A binder for this site on the head decoration protein from Eubacteriales has a mixed chemical problem to solve. Strands and loops place greasy side chains among hydroxyls, amides and charges, so covering the nonpolar patches must not leave neighboring polar groups buried without partners. Every structure and outcome described here is computed, and none rests on a binding measurement.

Target sequence: MKVEKGKLIKESLNILASEKFTAFTYTVPASKGEMVEGRKIVKAGTILPENDATAKGVLLDDVDVTNGDNLGALIEQGFILKDRLPIAPATEAITALKQITFK

The starting binder is a nanobody with this sequence: QVQLQESGGGLVQAGGSLRLSCAASGTGDSSYPMGWYRQAPGKEREFVAAINYRDQKSYADSVKGRFTISRDNAKNTVYLQMNSLKPEDTAVYYCAVFMLDRGRMRLTQYWGQGTQVTVSS

In silico complex, binder last:
């Protein structure tokens, strides 16, 4: 995600296969962020809280956590292009995310 | 058109309390997640607190135990009760609503104009 002088400019790949999805608000922990060009970013497609049996959803958009935890949205139901995710979903996460179809 | 109007800011002594309000309009019937961010002079805007339509609440570590977010759905208004205020809480506080843009498959953020909170020692 890039910002240009008061304007948001998207660069993220779209991980959704269709616009038929649901999502809920989630506070994304800064501990999940990786440094990207001077910013700490949790990438779209990250499975949260963990990529395991505790999974609650898949992050919809990049979230900037440079200044601490920040608000994002977790996809809980929908169709996701697994090859566009930053890390492949673990089998346990796929099982936990019953309303998501990974294609 | 989404409009957010913050109020309740002001000057307060350290240890004091303030209650911020944010009235939202133009969001339709949906109860979108709402929250508060703040920006101190020379610093970037940072997350403070949020509440979703199920009254699930989240807070930045720096304000946990001191700030409480709440919502009055009848008035489409979110509140931030700020207790035990410290000089480092001095900032412009912004109300935000987060709406899903299904056509673009992304989250769109709408911001108010902000309300100044100044905490003096």
């Amino acid at each position: 995600m890039k910002v240009e002088k008061g304007k948001l400019i998207k660069e993220s790949l779209n991980i959704l296969a269709s616009e038929k999805f649901t999502a809920f608000t989630y506070t994304v922990p800064a501990s999940k962020g990786e440094m990207v060009e001077g910013r700490k970013i949790v990438k779209a497609g990250t499975i949260l809280p963990e990529n395991d049996a505790t999974a609650k959803g898949v992050l919809l958009d990049d979230v900037d956590v440079t200044n601490g935890d920040n608000l994002g949205a977790l996809i809980e139901q929908g169709f996701i292009l697994k090859d566009r995710l930053p890390i492949a979903p673990a089998t346990e996460a796929i099982t936990a995310l019953k309303q998501i179809t990974f294609k | 058109q989404v409009q957010l109007q913050e109020s309740g800011g002001g000057l307060v002594q350290a240890g004091g309390s303030l209650r911020l309000s944010c009235a939202a309009s133009g969001t339709g019937d949906s109860s979108y997640p709402m929250g508060w961010y703040r920006q101190a002079p020379g610093k970037e805007r940072e997350f403070v607190a949020a509440i979703n339509y199920r009254d699930q609440k989240s807070y930045a570590d720096s304000v946990k135990g001191r700030f409480t977010i709440s919502r009055d759905n009848a008035k489409n208004t979110v509140y931030l009760q700020m207790n035990s205020l410290k000089p480092e809480d001095t900032a412009v506080y912004y109300c935000a609503v987060f709406m899903l843009d299904r056509g673009r498959m992304r989250l769109t953020q709408y911001w108010g104009q902000g309300t100044q909170v100044t905490v003096s020692s």

Residues are numbered sequentially along each chain, not by an antibody scheme. In the starting model, the binder's CDR3 lies across target Phe21 and the loop before it, while CDR1 and CDR2 meet target Thr25, Thr27 and Leu71. The framework contributes too, with binder Glu44 forming a salt bridge to target Arg39. Each design edits the template, meaning the best binder so far, and is compared with it.

## Design 1: L100E and R106G

Should L100E and R106G be made in CDR3, predicted recognition of the target deteriorates. In the template, binder Leu100 rests against target Phe21 and binder Arg106 against target Leu8. The variant cannot be placed reliably, so its contacts are unknown. A carboxylate beside an aromatic ring could be costly, as could a glycine that loosens the loop, but the two effects cannot be separated.

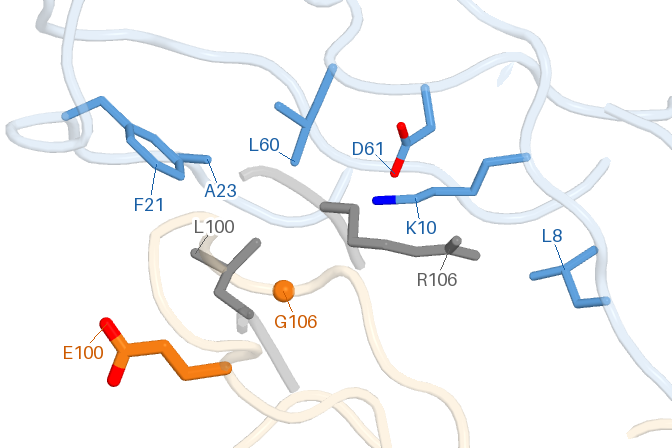
L100E and R106G, laid onto the template's pose near target Leu8, Phe21 and Ala23, with old side chains gray, new ones orange and target residues blue. Each close-up shows one of several predicted models, with close polar atoms joined by dashes; the text follows the consensus of the predictions, so the two can differ.

## Design 2: R102Q and G103K

For the R102Q and G103K variant, binding probably improves. Binder Arg102 hydrogen-bonds to the backbone of target Phe21. Gln102 keeps that bond, adds one to the backbone of target Glu19 and nestles against Phe21, plausibly because an amide can both donate and accept hydrogen bonds. Binder Lys103 only grazes Glu19, as the glycine did, and binder Arg106 gains a salt bridge with target Glu11. Neither CDR3 edit can claim the gain alone, and both enter the template.

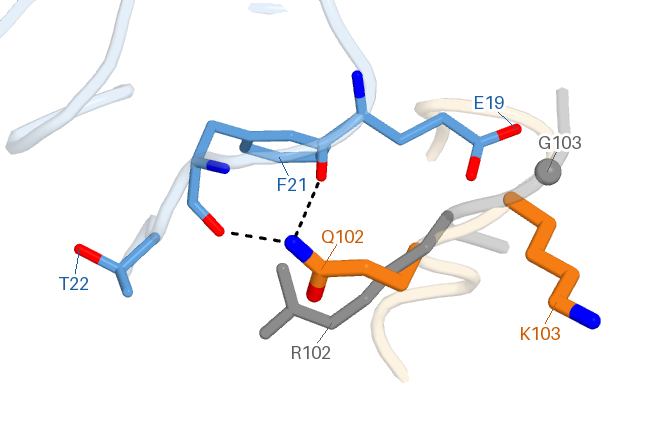
R102Q and G103K beside target Glu19, Phe21 and Thr22.

## Design 3: M105R

What M105R does to predicted binding is essentially nothing. Binder Met105, in CDR3, lies along target Leu16, Ser18, Glu19 and Phe21. Arginine's long stem preserves these contacts, and the residue also reaches target Asn14 and hydrogen-bonds to the Leu16 backbone. The binder meanwhile loses its links from Gln102 to target Glu19 and from Arg106 to target Glu11, perhaps canceling the gains. Met105 stays.

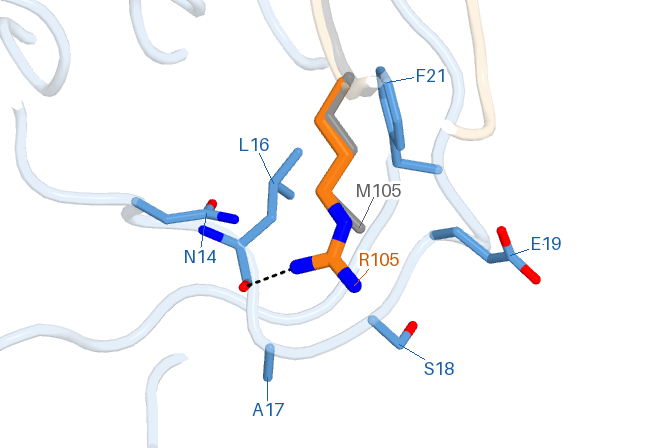
M105R along target Asn14, Leu16, Ser18, Glu19 and Phe21.

## Design 4: R54A and Q102S

For the binder carrying R54A and Q102S, the computed association is strongly disfavored relative to the template. No dependable pose emerges. Alanine cannot make the salt bridge from CDR2's Arg54 to target Glu76, and serine may be too short to reach the target backbone as binder Gln102 does. Either loss could be responsible, and both edits are dropped.

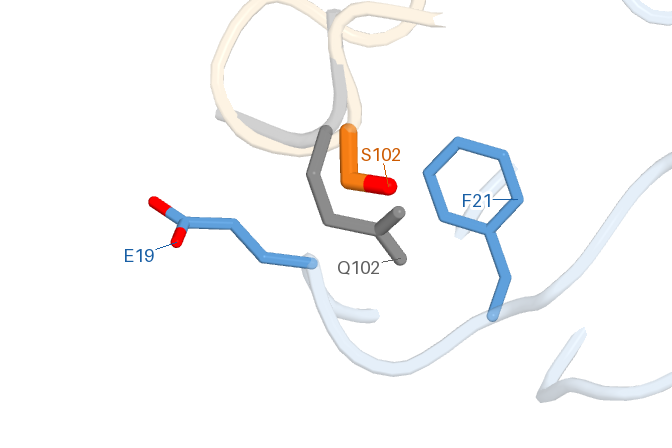
Q102S near target Glu19 and Phe21.

## Design 5: L100F

The prediction for L100F is that it binds the target less well. Binder Leu100 sits against target Phe21 and Ala23. Phenylalanine keeps Phe21 but exchanges Ala23 for target Leu60 and Ala73, and the binder shifts. Although binder Phe47 now meets target Thr27, CDR3 loses its hydrogen bond to target Glu19, its Met105 contact with target Ser18 and its salt bridge to target Glu11. The ring seems to fit poorly where leucine sits, so leucine remains.

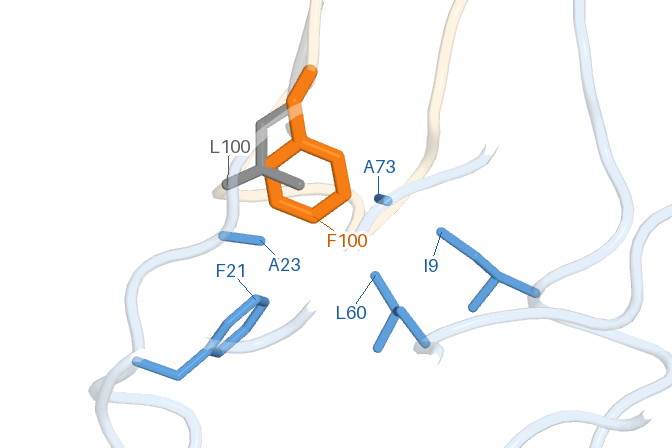
L100F among target Phe21, Ala23, Leu60 and Ala73.

## Design 6: R106S

Adding R106S should make binding no different. Binder Arg106 gives up its salt bridge with target Glu11, and the serine merely brushes target Leu60 and Asp61. The ion pair apparently contributes little, as is common when water competes for both charges. The template keeps its arginine.

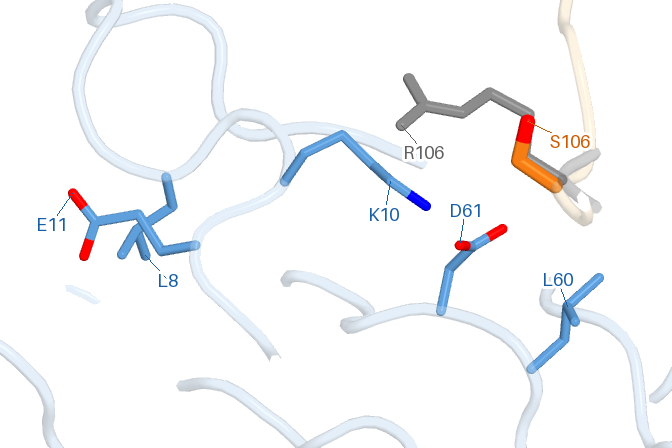
R106S near target Glu11, Leu60 and Asp61.

## Design 7: S58T and Q109E

Should S58T and Q109E be made, recognition is expected to deteriorate. In CDR2, Thr58 keeps serine's hydrogen bond to target Thr27 and adds nonpolar contact with it. In CDR3, Glu109 touches target Met1, whereas glutamine had no lasting partner. Binder Leu107 loses contact with target Gly72, and the salt bridge to target Glu11 disappears. These changes do not clearly explain the decline, and neither edit is kept.

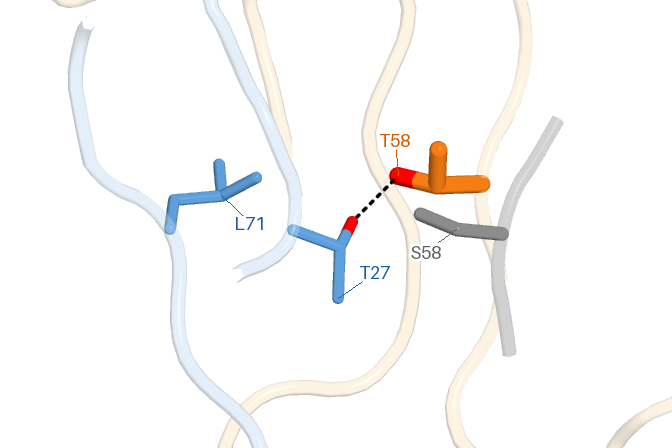
S58T beside target Thr27 and Leu71.

## Design 8: L100H and R106H

For the L100H and R106H variant, binding probably deteriorates sharply, and the model finds no convincing arrangement. The edits replace the binder's leucine against target Phe21 and Ala23 and its arginine paired with target Glu11. Since position 106 tolerates serine, suspicion falls on the polar ring at 100, though histidine at 106 may carry its own cost. The template stands.

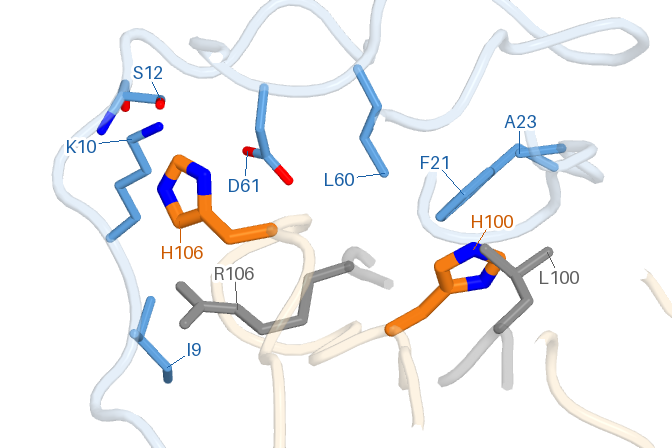
L100H and R106H near target Phe21, Ala23, Leu60 and Asp61.

## Design 9: M105Y

The computed effect of M105Y, relative to the template, is negligible. Tyrosine covers the same target residues as methionine, Leu16, Ser18, Glu19 and Phe21, and extends to Asn14. As with arginine, the binder's Gln102 bond to target Glu19 and Arg106 bridge to target Glu11 lapse. This position appears to have room for a ring without profiting from it, and Met105 stays.

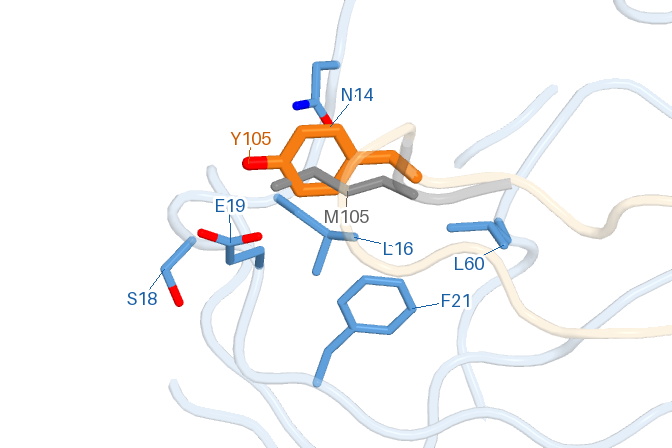
M105Y against target Asn14, Leu16, Ser18, Glu19 and Phe21.

## Design 10: L107M

For the binder carrying L107M, the modelled association is on par with the template. CDR3's Leu107 lies over target Gly72 and Ala73. Methionine keeps Gly72 and, as the pose shifts, makes a backbone hydrogen bond to target Asp61. Binder Arg106 leaves target Glu11 for a salt bridge with Asp61 and a hydrogen bond to the backbone of target Ser12. This looks like an even trade, and Leu107 is retained.

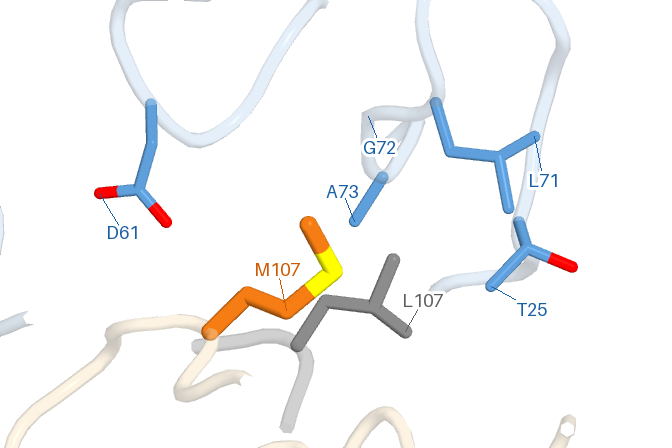
L107M near target Asp61, Gly72 and Ala73.

## Design 11: Y53F and L100F

With Y53F and L100F, the binder is predicted to bind much worse, and its placement is uncertain. CDR2's Tyr53 only skims target Phe24 in the template, while binder Leu100 contacts target Phe21 and Ala23. L100F is already unfavorable alone. Removing the tyrosine hydroxyl may add to the damage, but the contacts do not show how. Both edits are discarded.

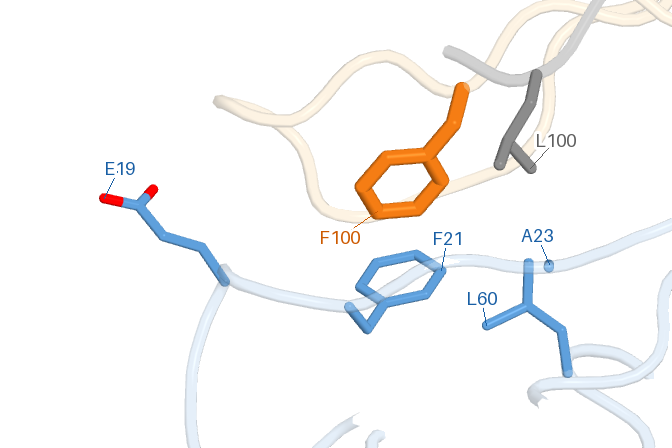
L100F near target Phe21, Ala23 and Leu60.

## Design 12: M105K

Adding M105K should leave binding about where it is. Lysine keeps methionine's contacts with target Leu16, Ser18 and Glu19, gives up Phe21 and hydrogen-bonds to the Leu16 backbone. Binder Lys103 settles against Glu19, while binder Gln102 loses its bond to that residue. Long side chains of quite different chemistry seem interchangeable at 105 in this template, which is unchanged.

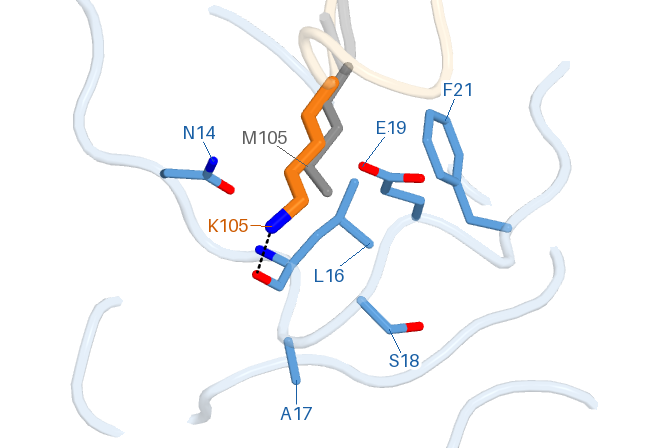
M105K along target Leu16, Ser18, Glu19 and Phe21.

## Design 13: Y53E

Should Y53E be made, predicted recognition improves greatly. Where binder Tyr53 hardly reaches target Phe24, glutamate lies against it and hydrogen-bonds to both the backbone and the side chain of target Thr25. Binder Asn52 now also touches Thr25 and bonds to its backbone, and binder Phe47 meets target Thr27. A carboxylate suits backbone NH and hydroxyl donors, and it probably seats CDR2 on this strand. The salt bridge to target Glu11 is lost, again suggesting that it is dispensable. Y53E joins the template.

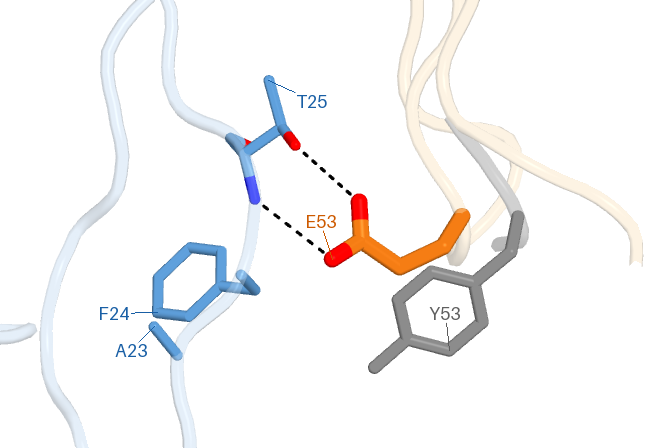
Y53E beside target Ala23, Phe24 and Thr25.

## Design 14: E53I and Q102L

For the E53I and Q102L variant, binding probably deteriorates severely. Isoleucine cannot make glutamate's hydrogen bonds to target Thr25 and holds no stable contact. Its binder neighbors let go as well, Asn52 of Thr25 and Arg54 of target Phe24. Binder Leu102 still touches target Phe21 but lacks glutamine's bonds to the target backbone. Both loops lose polar attachments, and neither edit is kept.

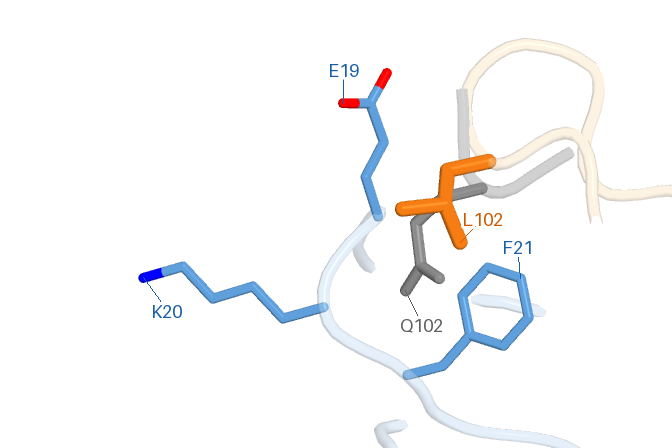
Q102L near target Glu19, Lys20 and Phe21.

## Design 15: N52T and Q102L

What N52T and Q102L do to computed binding is very little. Binder Thr52 stays against target Thr25 without asparagine's backbone bond, and Leu102 again keeps only nonpolar contact with target Phe21. Binder Phe47 trades target Thr27 for a backbone hydrogen bond with target Asn67, binder Leu107 gains target Leu71, and binder Glu53 leaves Phe24 but stays bonded to Thr25. Because Q102L is tolerated here, E53I is the likelier cause of the previous decline. The template is unchanged.

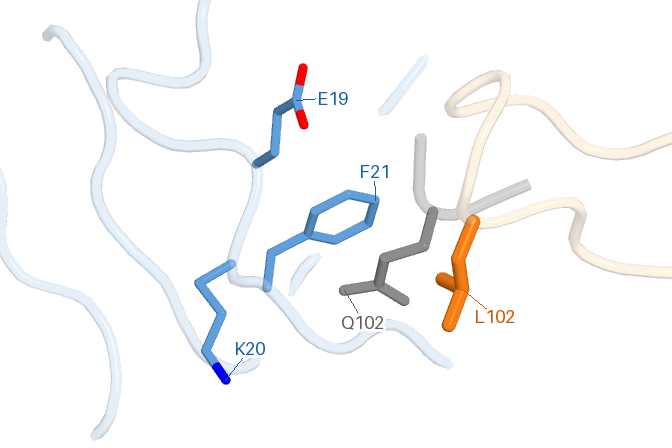
Q102L beside target Glu19, Lys20 and Phe21.

## Design 16: P33A and M105R

For the binder carrying P33A and M105R, the predicted association is favored over the template. In CDR1, alanine keeps proline's contact with target Thr25. Binder Arg105 retains target Leu16, leaves Ser18, Glu19 and Phe21, and hydrogen-bonds to target Asn14. Binder Glu53 loses target Phe24, and binder Gln102 its Glu19 bond. M105R alone was neutral in an earlier template, so relief of proline's backbone constraint may matter, but P33A is never isolated. Both edits are carried forward.

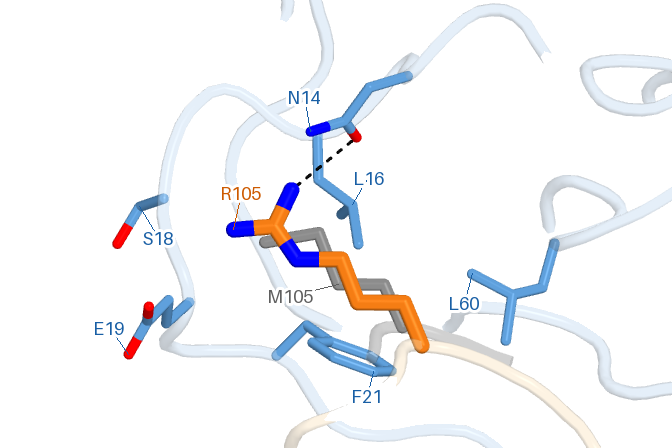
M105R near target Asn14, Leu16 and Phe21.

## Design 17: K57R

The K57R variant is expected to bind about as well as the template. Neither lysine nor arginine at this CDR2 position has a lasting target contact, and the charge is conserved. Binder Leu100 picks up target Ala23 without evident benefit. Lys57 stays.

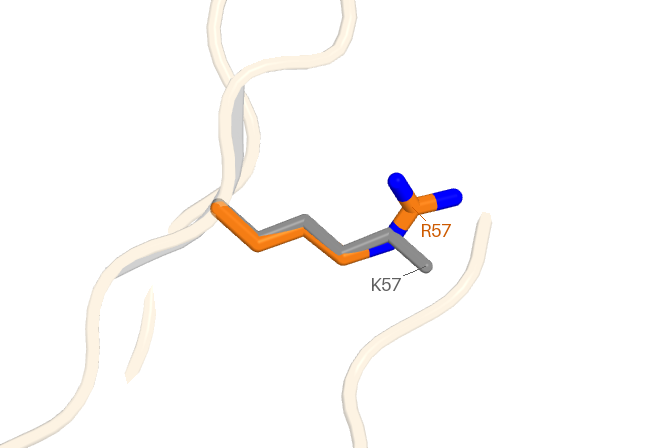
K57R, with no target residue close enough to be drawn.

## What the target wants

Design 16 is the best overall, carrying P33A, Y53E, R102Q, G103K and M105R. Its interface is modelled with confidence, and it is predicted to bind far better than the starting nanobody.

Final sequence: QVQLQESGGGLVQAGGSLRLSCAASGTGDSSYAMGWYRQAPGKEREFVAAINERDQKSYADSVKGRFTISRDNAKNTVYLQMNSLKPEDTAVYYCAVFMLDQKRRRLTQYWGQGTQVTVSS

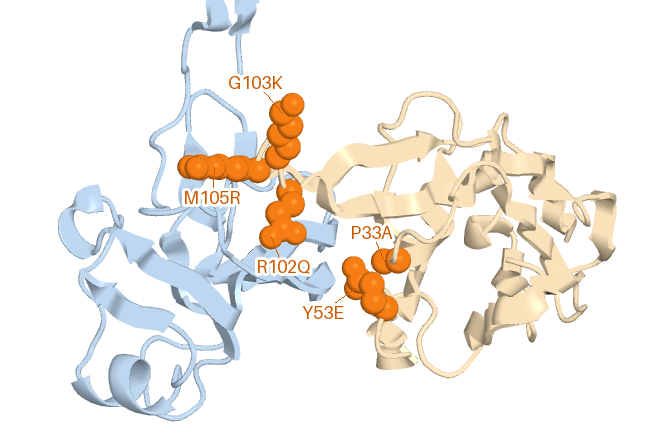
The final complex, with the target pale blue, the binder pale orange and side chains that differ from the start as orange spheres.

The predictions most clearly favor glutamate at binder position 53, hydrogen-bonded to target Thr25. Around it, binder Ala33 and Asn52 also meet Thr25, Ser58 bonds to target Thr27, and Arg54 pairs with target Glu76. In CDR3, they favor leucine at 100 against target Phe21, with glutamine at 102 bonded to the nearby backbone, although leucine there is tolerated alongside N52T. Position 105 accepts varied long side chains, 106 can do without its charge, and 107 takes leucine or methionine over target Gly72.

Other contacts are present at both start and finish but go untested: binder Tyr37 with target Asn70, Glu44 with target Arg39 and Asn67, Phe47 with target Asp69, and Ala50 and Phe98 with target Leu71.

The predictions argue against phenylalanine at binder position 100. On the weaker evidence of paired edits, they also discourage polar residues there, nonpolar residues at 53, and shortening 54 and 102 together. Overall, they favor polar groups matched to the target's Thr25 strand and a modestly sized aliphatic side chain beside its Phe21.